Client: Which surface does this minibinder cover on its target, a bacterial HEAT repeat domain-containing protein?

The target: MHTEDQFIKKYHSLNEQEQLDFLKGFDQTLDQVLAHFFLLIATDTNTDDDIRIEAVSILGLYKGDYDDTDIKEKLMTIINADDTEDDSLIVSCINTLSLLTVDAQEIEWALTMIQSDNYSLFQSAAFALLAQHKNHPKVIEALKSLVNDKNYGTSAQRELAEIET

The starting binder: MRKRKEKKKILSEETIEELIKALEALLEEVDPSDERLIKAAILLITIIKNSPNLSAEMLEFFAGAEGEDKIEKVVEKVLKSA

Folding the sequences together gives this model.
Amino acid sequence: MHTEDQFIKKYHSLNEQEQLDFLKGFDQTLDQVLAHFFLLIATDTNTDDDIRIEAVSILGLYKGDYDDTDIKEKLMTIINADDTEDDSLIVSCINTLSLLTVDAQEIEWALTMIQSDNYSLFQSAAFALLAQHKNHPKVIEALKSLVNDKNYGTSAQRELAEIET
Amino acid sequence: MRKRKEKKKILSEETIEELIKALEALLEEVDPSDERLIKAAILLITIIKNSPNLSAEMLEFFAGAEGEDKIEKVVEKVLKSA
């Protein structure tokens, strides 16, 4: 409890470059307090994008044992603001979604991203989300629906074949 | 609201195979407790395997997305030898 407060206080005492370096040194499994703190950084459009990206990465790479529903909703909001947010931040958000709890909503979003006229960078990240969750029945359904896709059909066939081996 | 990419130099299948092998070799050497490096490497391998028409620019973009220096160095080494 005091440790989280000291981390947050330290962050706020630093300038932008020092803040980025400070976050890059983070190496602890998150508790709910620090997860909320990093989510505040990720969603603050007045914060430098490199710092926001680092906070987003930490939310996925160091995910702890807490409900991540609000985190996923906030990350999805950033993804859907692709006309105002930087592509690097959007991709980082998609990558982090793949490291959080993936269920029907994320799977349906990923399938829609792939099947609609979207930027190939985001489609590739969305496909990787599916490919990492092949134990989920809805991912298998999504991959089956993609086997004739002109861009991802070969990949969908390969990923499905790997399940059967 | 799609952003236009300037360069589309598509990586050869040979370069992609070499990259996947290099990242898999990194995973075999890493301490199993280094969950950040493992997660980042697996994610990058998955993206590389399944991205149609992957360019060097896209690869550098994905390699930098998780902020792992060891992964970025592996990608740089393979791209310099291509």
């Amino acid at each position: 409890m005091h440790t989280e407060d000291q981390f947050i206080k330290k962050y706020h005492s630093l300038n932008e470059q020092e803040q980025l370096d400070f976050l890059k040194g983070f190496d602890q499994t998150l508790d709910q307090v620090l997860a909320h703190f990093f989510l505040l950084i990720a969603t603050d459009t007045n914060t430098d994008d490199d710092i926001r990206i680092e906070a987003v990465s930490i939310l996925g790479l160091y995910k702890g044992d807490y409900d991540d529903t609000d985190i996923k909703e906030k990350l999805m909001t950033i993804i859907n603001a692709d006309d105002t947010e930087d592509d690097s931040l959007i991709v980082s958000c998609i990558n982090t979604l793949s490291l959080l709890t993936v269920d029907a909503q994320e799977i349906e979003w990923a399938l829609t991203m792939i099947q609609s006229d979207n930027y190939s960078l985001f489609q590739s990240a969305a496909f990787a989300l599916l490919a990492q969750h092949k134990n989920h029945p809805k991912v298998i359904e999504a991959l089956k629906s993609l086997v004739n896709d002109k861009n991802y059909g070969t990949s969908a066939q390969r990923e499905l074949a790997e399940i059967e081996t | 609201m799609r952003k236009r990419k300037e360069k589309k130099k598509i990586l050869s299948e040979e370069t992609i195979e070499e990259l996947i092998k290099a990242l898999e070799a990194l995973l075999e050497e890493v301490d199993p407790s280094d969950e950040r490096l493992i997660k980042a490497a697996i994610l990058l391998i998955t993206i590389i395997k399944n991205s149609p028409n992957l360019s060097a620019e896209m690869l550098e973009f994905f390699a930098g997305a998780e902020g792992e220096d060891k992964i970025e160095k592996v990608v740089e080494k393979v791209l310099k030898s291509a």

Consultant: It lies across a row of target helices, from L61 and Y62, past V91 and L121, to a polar patch around S155, R158 and E159. The structures and outcomes we discuss all come from computation, with no experimental test behind them. Each candidate is compared with the parent, the best design so far.

Client: What happens with N50H and S51A in the binder?

Consultant: The candidate ranks lower. At the end of binder helix 2, histidine keeps asparagine's hydrogen bonds to target S155 and E159, but loses the one to R158 and the backbone bond to S155. In the following loop, alanine lacks the hydroxyl that bonds to target S124.

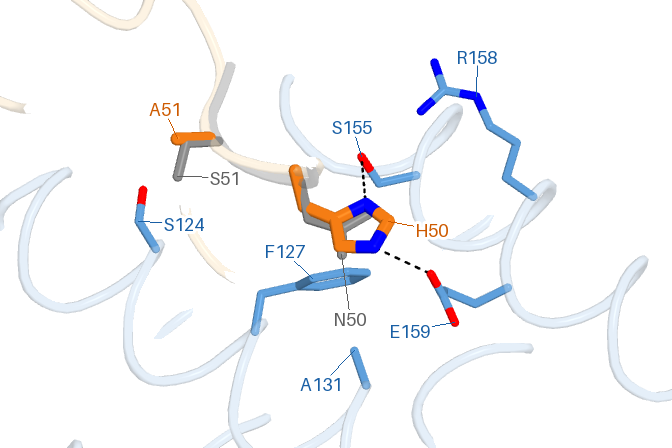
N50H and S51A, with old side chains in gray, new ones in orange, and target residues including S124, S155 and E159 in blue. Throughout, dashed lines are the polar contacts of just the one model drawn; only those that persist from model to model count as bonds in the text.

Client: And K49N with S51Y?

Consultant: It underperforms badly in silico. The parent's K49 forms a salt bridge with target E162, which neutral asparagine cannot do, and tyrosine may be too bulky beside target S124. This is inference, since the candidate has no reliable placement.

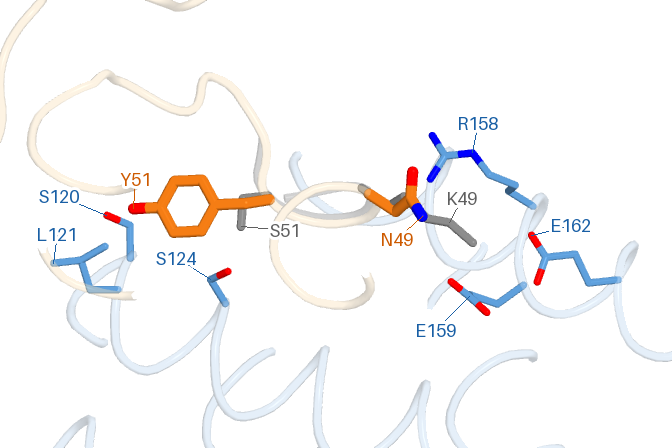
K49N and S51Y near target S124, R158 and E162.

Client: How about K5E with M58Q?

Consultant: The ranking hardly moves. Binder position 5 gives up only a glancing contact with target Y119. On helix 3, glutamine still rests against target L121 and adds a hydrogen bond to S120, while binder L43 and N50 lose some packing. The parent stays.

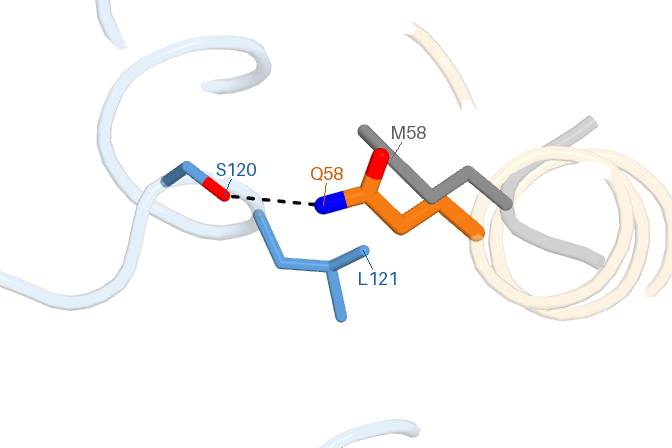
M58Q beside target S120 and L121.

Client: What do R2N and N50L do?

Consultant: They are predicted to be highly damaging, and no dependable binding arrangement emerges. Binder R2 has no stable contact in the parent, so suspicion falls on leucine, whose side chain cannot reproduce N50's hydrogen bonds to target S155, R158 and E159.

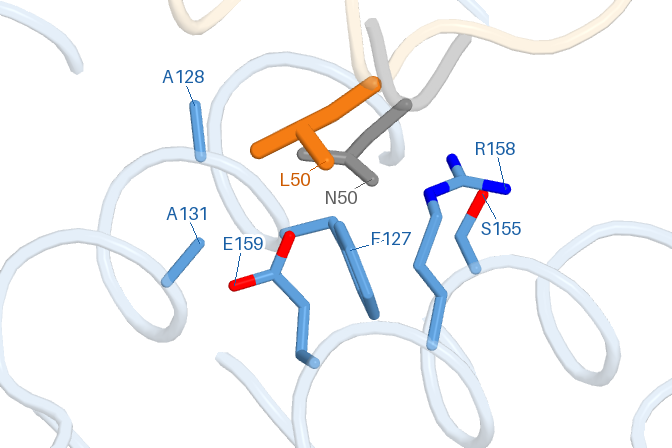
N50L among target F127, S155, R158 and E159.

Client: Suppose the replacements are R36V and M58F?

Consultant: They are predicted to be tolerated, with no gain to carry forward. On helix 2, valine gives up the salt bridge to target E54 but stays against L61 and Y62. Phenylalanine, like methionine, meets target L121. The preserved nonpolar contacts may be enough here.

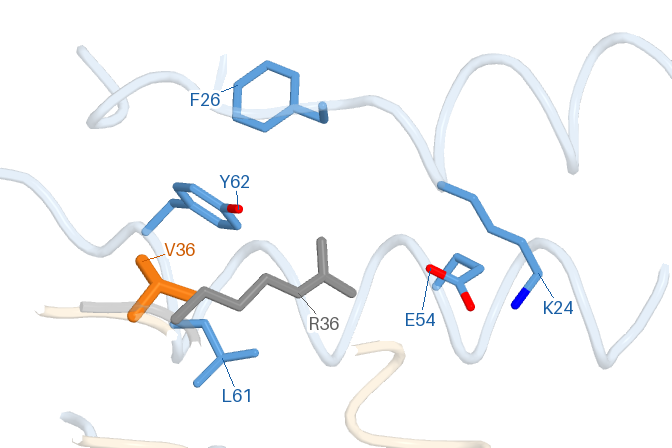
R36V near target E54, L61 and Y62.

Client: And R36E with K39G?

Consultant: The modelled interface deteriorates sharply. Glutamate replaces the positive partner of target E54 with a negative charge. Glycine removes lysine's packing and its hydrogen bond to the backbone of target L61, and may also loosen helix 2. Farther away, binder K49 loses its salt bridge.

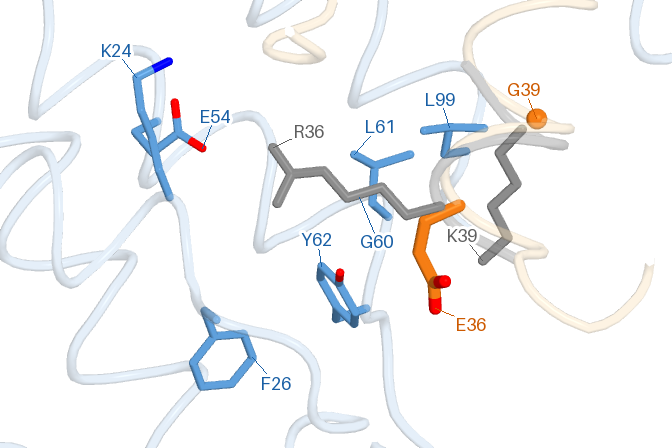
R36E and K39G with target E54, L61, Y62 and L99.

Client: What about F61M and F62P on helix 3?

Consultant: This candidate ranks far lower, and the binder shifts. The parent's rings cover target S88, V91, L121 and S124. Methionine now makes no lasting contact, while proline lands by target I53 and S57. Lost aromatic packing and proline's tendency to break helices could both contribute.

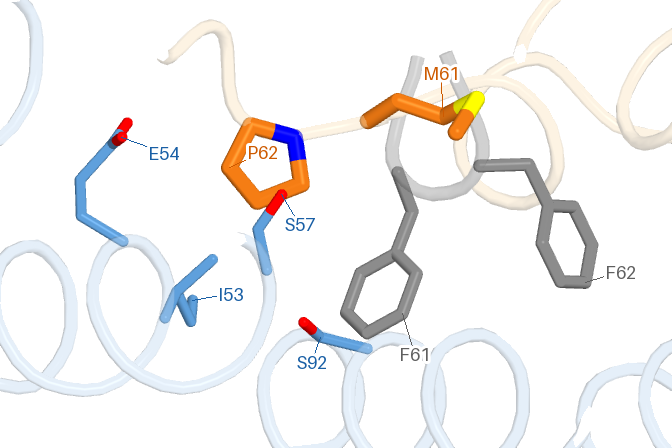
F61M and F62P near target I53 and S57, with the old binder laid onto the new pose.

Client: How do P52M and M58V fare?

Consultant: They underperform by a wide margin in silico. Valine still touches target L121, but methionine in the loop keeps only N151 of proline's target partners, N151 and Y152. Neighbouring binder N50 and S51 lose hydrogen bonds, suggesting that the rigid proline holds this turn in shape.

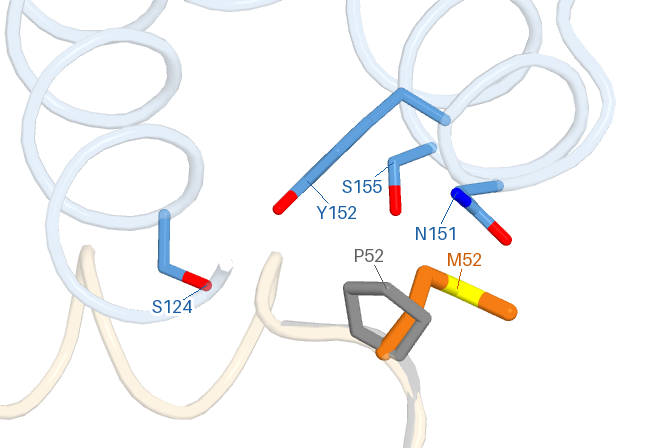
P52M beside target N151, Y152 and S155.

Client: And N50Y with S51T?

Consultant: The pair is predicted to be very damaging. Threonine retains the hydrogen bond to target S124. Tyrosine reaches target A128 and A131 and still bonds to E159, but abandons S155 and R158, while binder K49 loses its links to target R158 and E162. Extra bulk seems a poor substitute for this polar network.

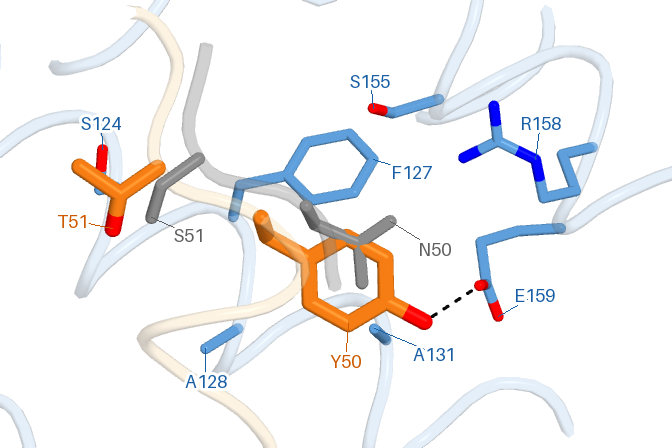
N50Y and S51T among target S124, F127, A131 and E159.

Client: What follows from R36Q and S51N?

Consultant: A much lower ranking, with no trustworthy pose from which to read contacts. Glutamine cannot form the salt bridge to target E54, but neither can the tolerated valine. That points tentatively to asparagine fitting poorly where serine bonds to target S124.

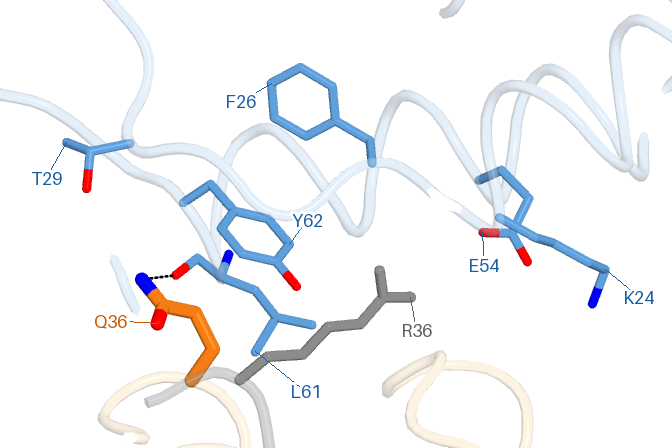
R36Q near target E54, L61 and Y62.

Client: What about K3R with P52V?

Consultant: The modelled interface deteriorates greatly. In the binder's opening loop, arginine drops lysine's contact with target D87. Valine still meets target N151 and Y152, though binder N50 loses its backbone bond to target S155. These modest changes do not fully explain so large a fall.

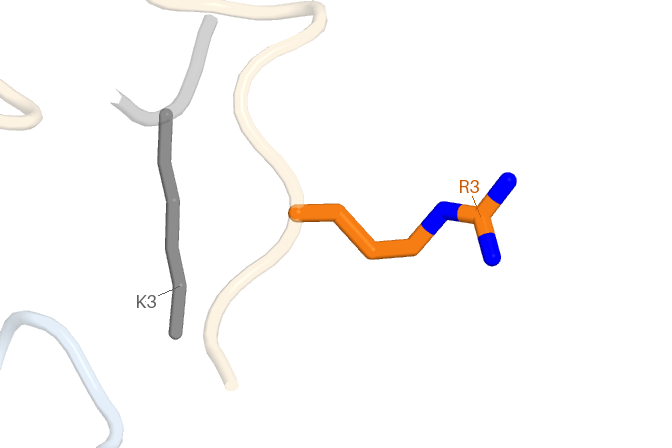
K3R, with the old binder laid onto the new pose and no target residue close enough to draw.

Client: And E35L with K49R?

Consultant: This candidate strongly outperforms the parent in silico. Both replacements lie on helix 2. Where glutamate has no stable contact, leucine settles against target Y62, and neighbouring binder R36 gains hydrogen bonds to the backbone of target L23 and F26. Arginine at 49 forms salt bridges with target E159 as well as E162, despite the positive R158 nearby. Its broad charged tip plausibly suits this acidic pair, but either replacement could drive the gain. Both pass into the new parent.

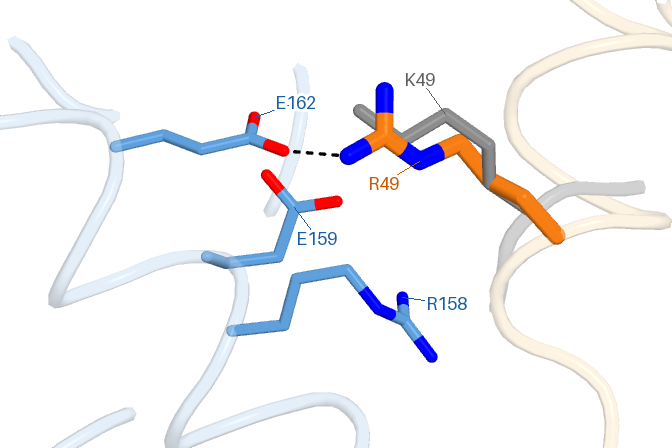
K49R with target R158, E159 and E162.

Client: What do K5E and M58Q do on this parent?

Consultant: The candidate ranks about level, so neither is kept. Binder position 5, previously unengaged, now touches and hydrogen-bonds to target Y119. Glutamine again bonds to target S120 while staying against L121. Added hydrogen bonds need not help, perhaps because they merely replace bonds to water.

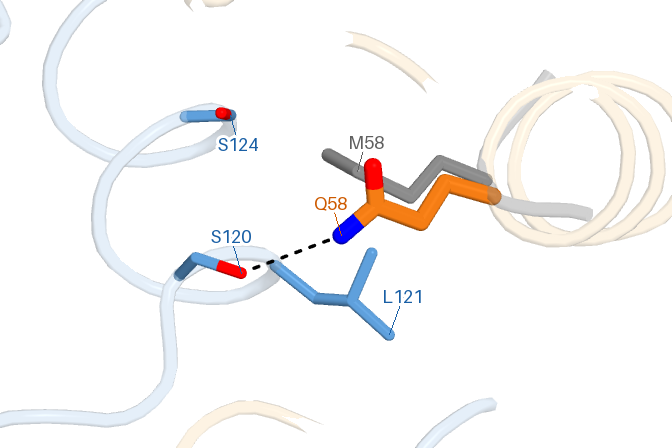
M58Q near target S120, L121 and S124.

Client: How about R4K with K39R?

Consultant: The modelled interface improves. Arginine at 39 keeps lysine's contacts with target L61 and L99 and adds hydrogen bonds to Q132 and the backbone of N95. Nearby, binder L35 gains contact with target L61, and binder R36 bonds to target Y62. Position 4 goes from unengaged to just brushing target Y119, so arginine's longer reach is the likelier cause, though it is not isolated. The parent now takes both replacements.

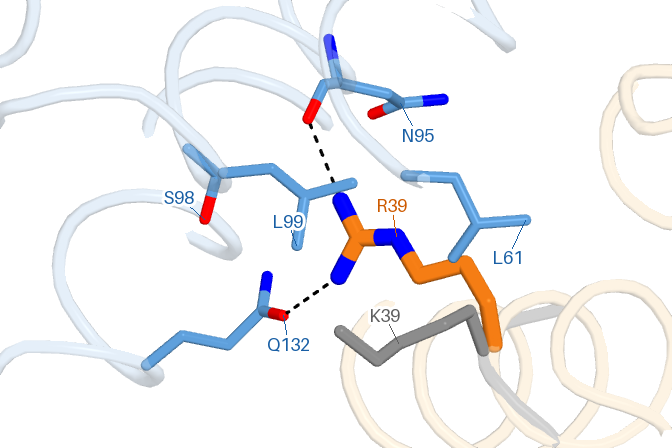
K39R among target L61, N95, L99 and Q132.

Client: And N50F with S51K?

Consultant: They are predicted to be severely damaging. Phenylalanine lies against target F127 and S155, and lysine against S120 and S124, but the hydrogen bonds from both binder positions vanish. Simply touching this patch appears insufficient.

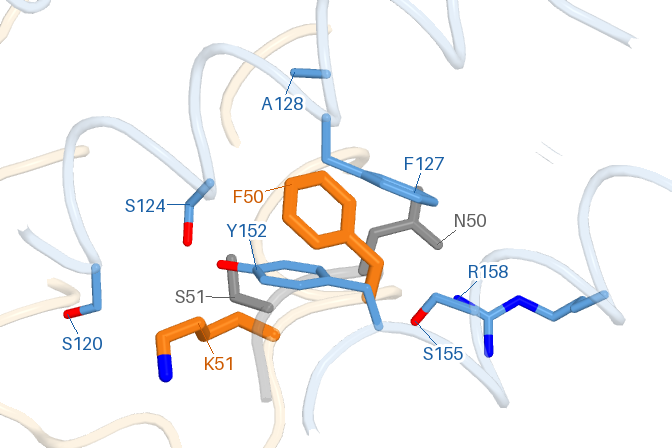
N50F and S51K near target S120, S124, F127 and S155.

Client: What about R49K with F61I?

Consultant: The ranking is essentially unchanged, and the parent stays. Lysine keeps the backbone bond to target R158 but loses the salt bridges. Isoleucine retains target D87, S88 and L121 while releasing V91, which binder A65 now touches. Such new packing may compensate, or the salt bridges may matter less than they appear to.

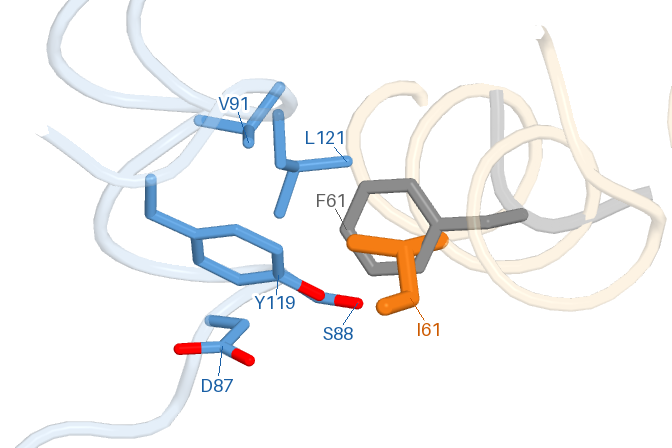
F61I beside target D87, S88, V91 and L121.

Client: And P52L with F62M?

Consultant: It underperforms heavily in silico. Leucine loses proline's contact with target Y152, and methionine loses phenylalanine's contact with target S124. Binder N50 also drops a hydrogen bond to target S155. A looser turn and poorer packing from helix 3 are both plausible causes.

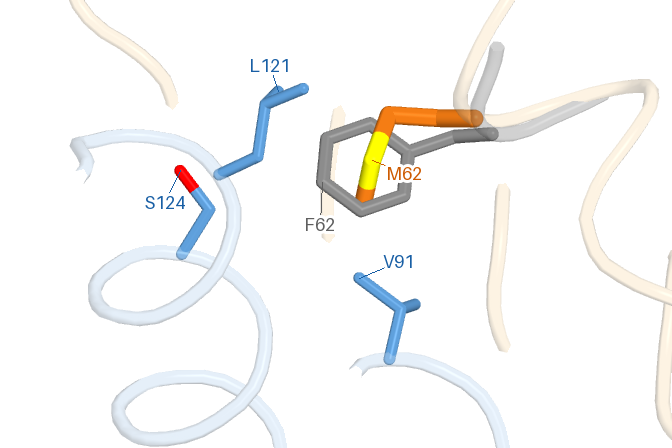
F62M with target V91, L121 and S124.

Client: Which design comes out best overall?

Consultant: The one carrying R4K, E35L, K39R and K49R. It ranks far higher than the starting binder, and its interface is predicted with confidence.

Its sequence: MRKKKEKKKILSEETIEELIKALEALLEEVDPSDLRLIRAAILLITIIRNSPNLSAEMLEFFAGAEGEDKIEKVVEKVLKSA

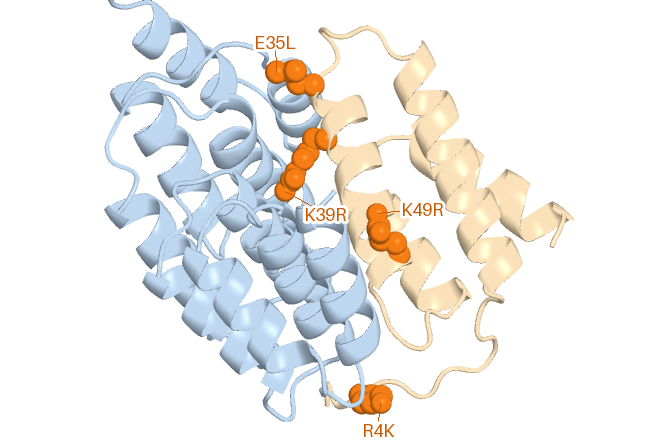
The whole final complex, with the target in pale blue, the binder in pale orange, and side chains that differ from the start as orange spheres.

Client: So what does this target want from a binder?

Consultant: The predictions favor a compact turn of binder N50, S51 and P52: asparagine bonding to target S155, R158 and E159, serine to S124, and proline resting against N151 and Y152. Every candidate that alters this turn ranks lower, although each carries a pair of replacements.

Along helix 2, they favor leucine at 35 by target L61 and Y62, and arginine at 39 reaching target N95 and Q132. A positive side chain suits position 49, opposite target E159 and E162. On helix 3, they favor keeping F62 over target V91 and L121. There is more freedom at binder position 58, which accepts glutamine or phenylalanine, at 61, which accepts isoleucine, and at 36, which accepts valine.

They argue against bulky side chains at binder positions 50 and 51, replacing P52 or F62, and combining an acid at 36 with glycine at 39.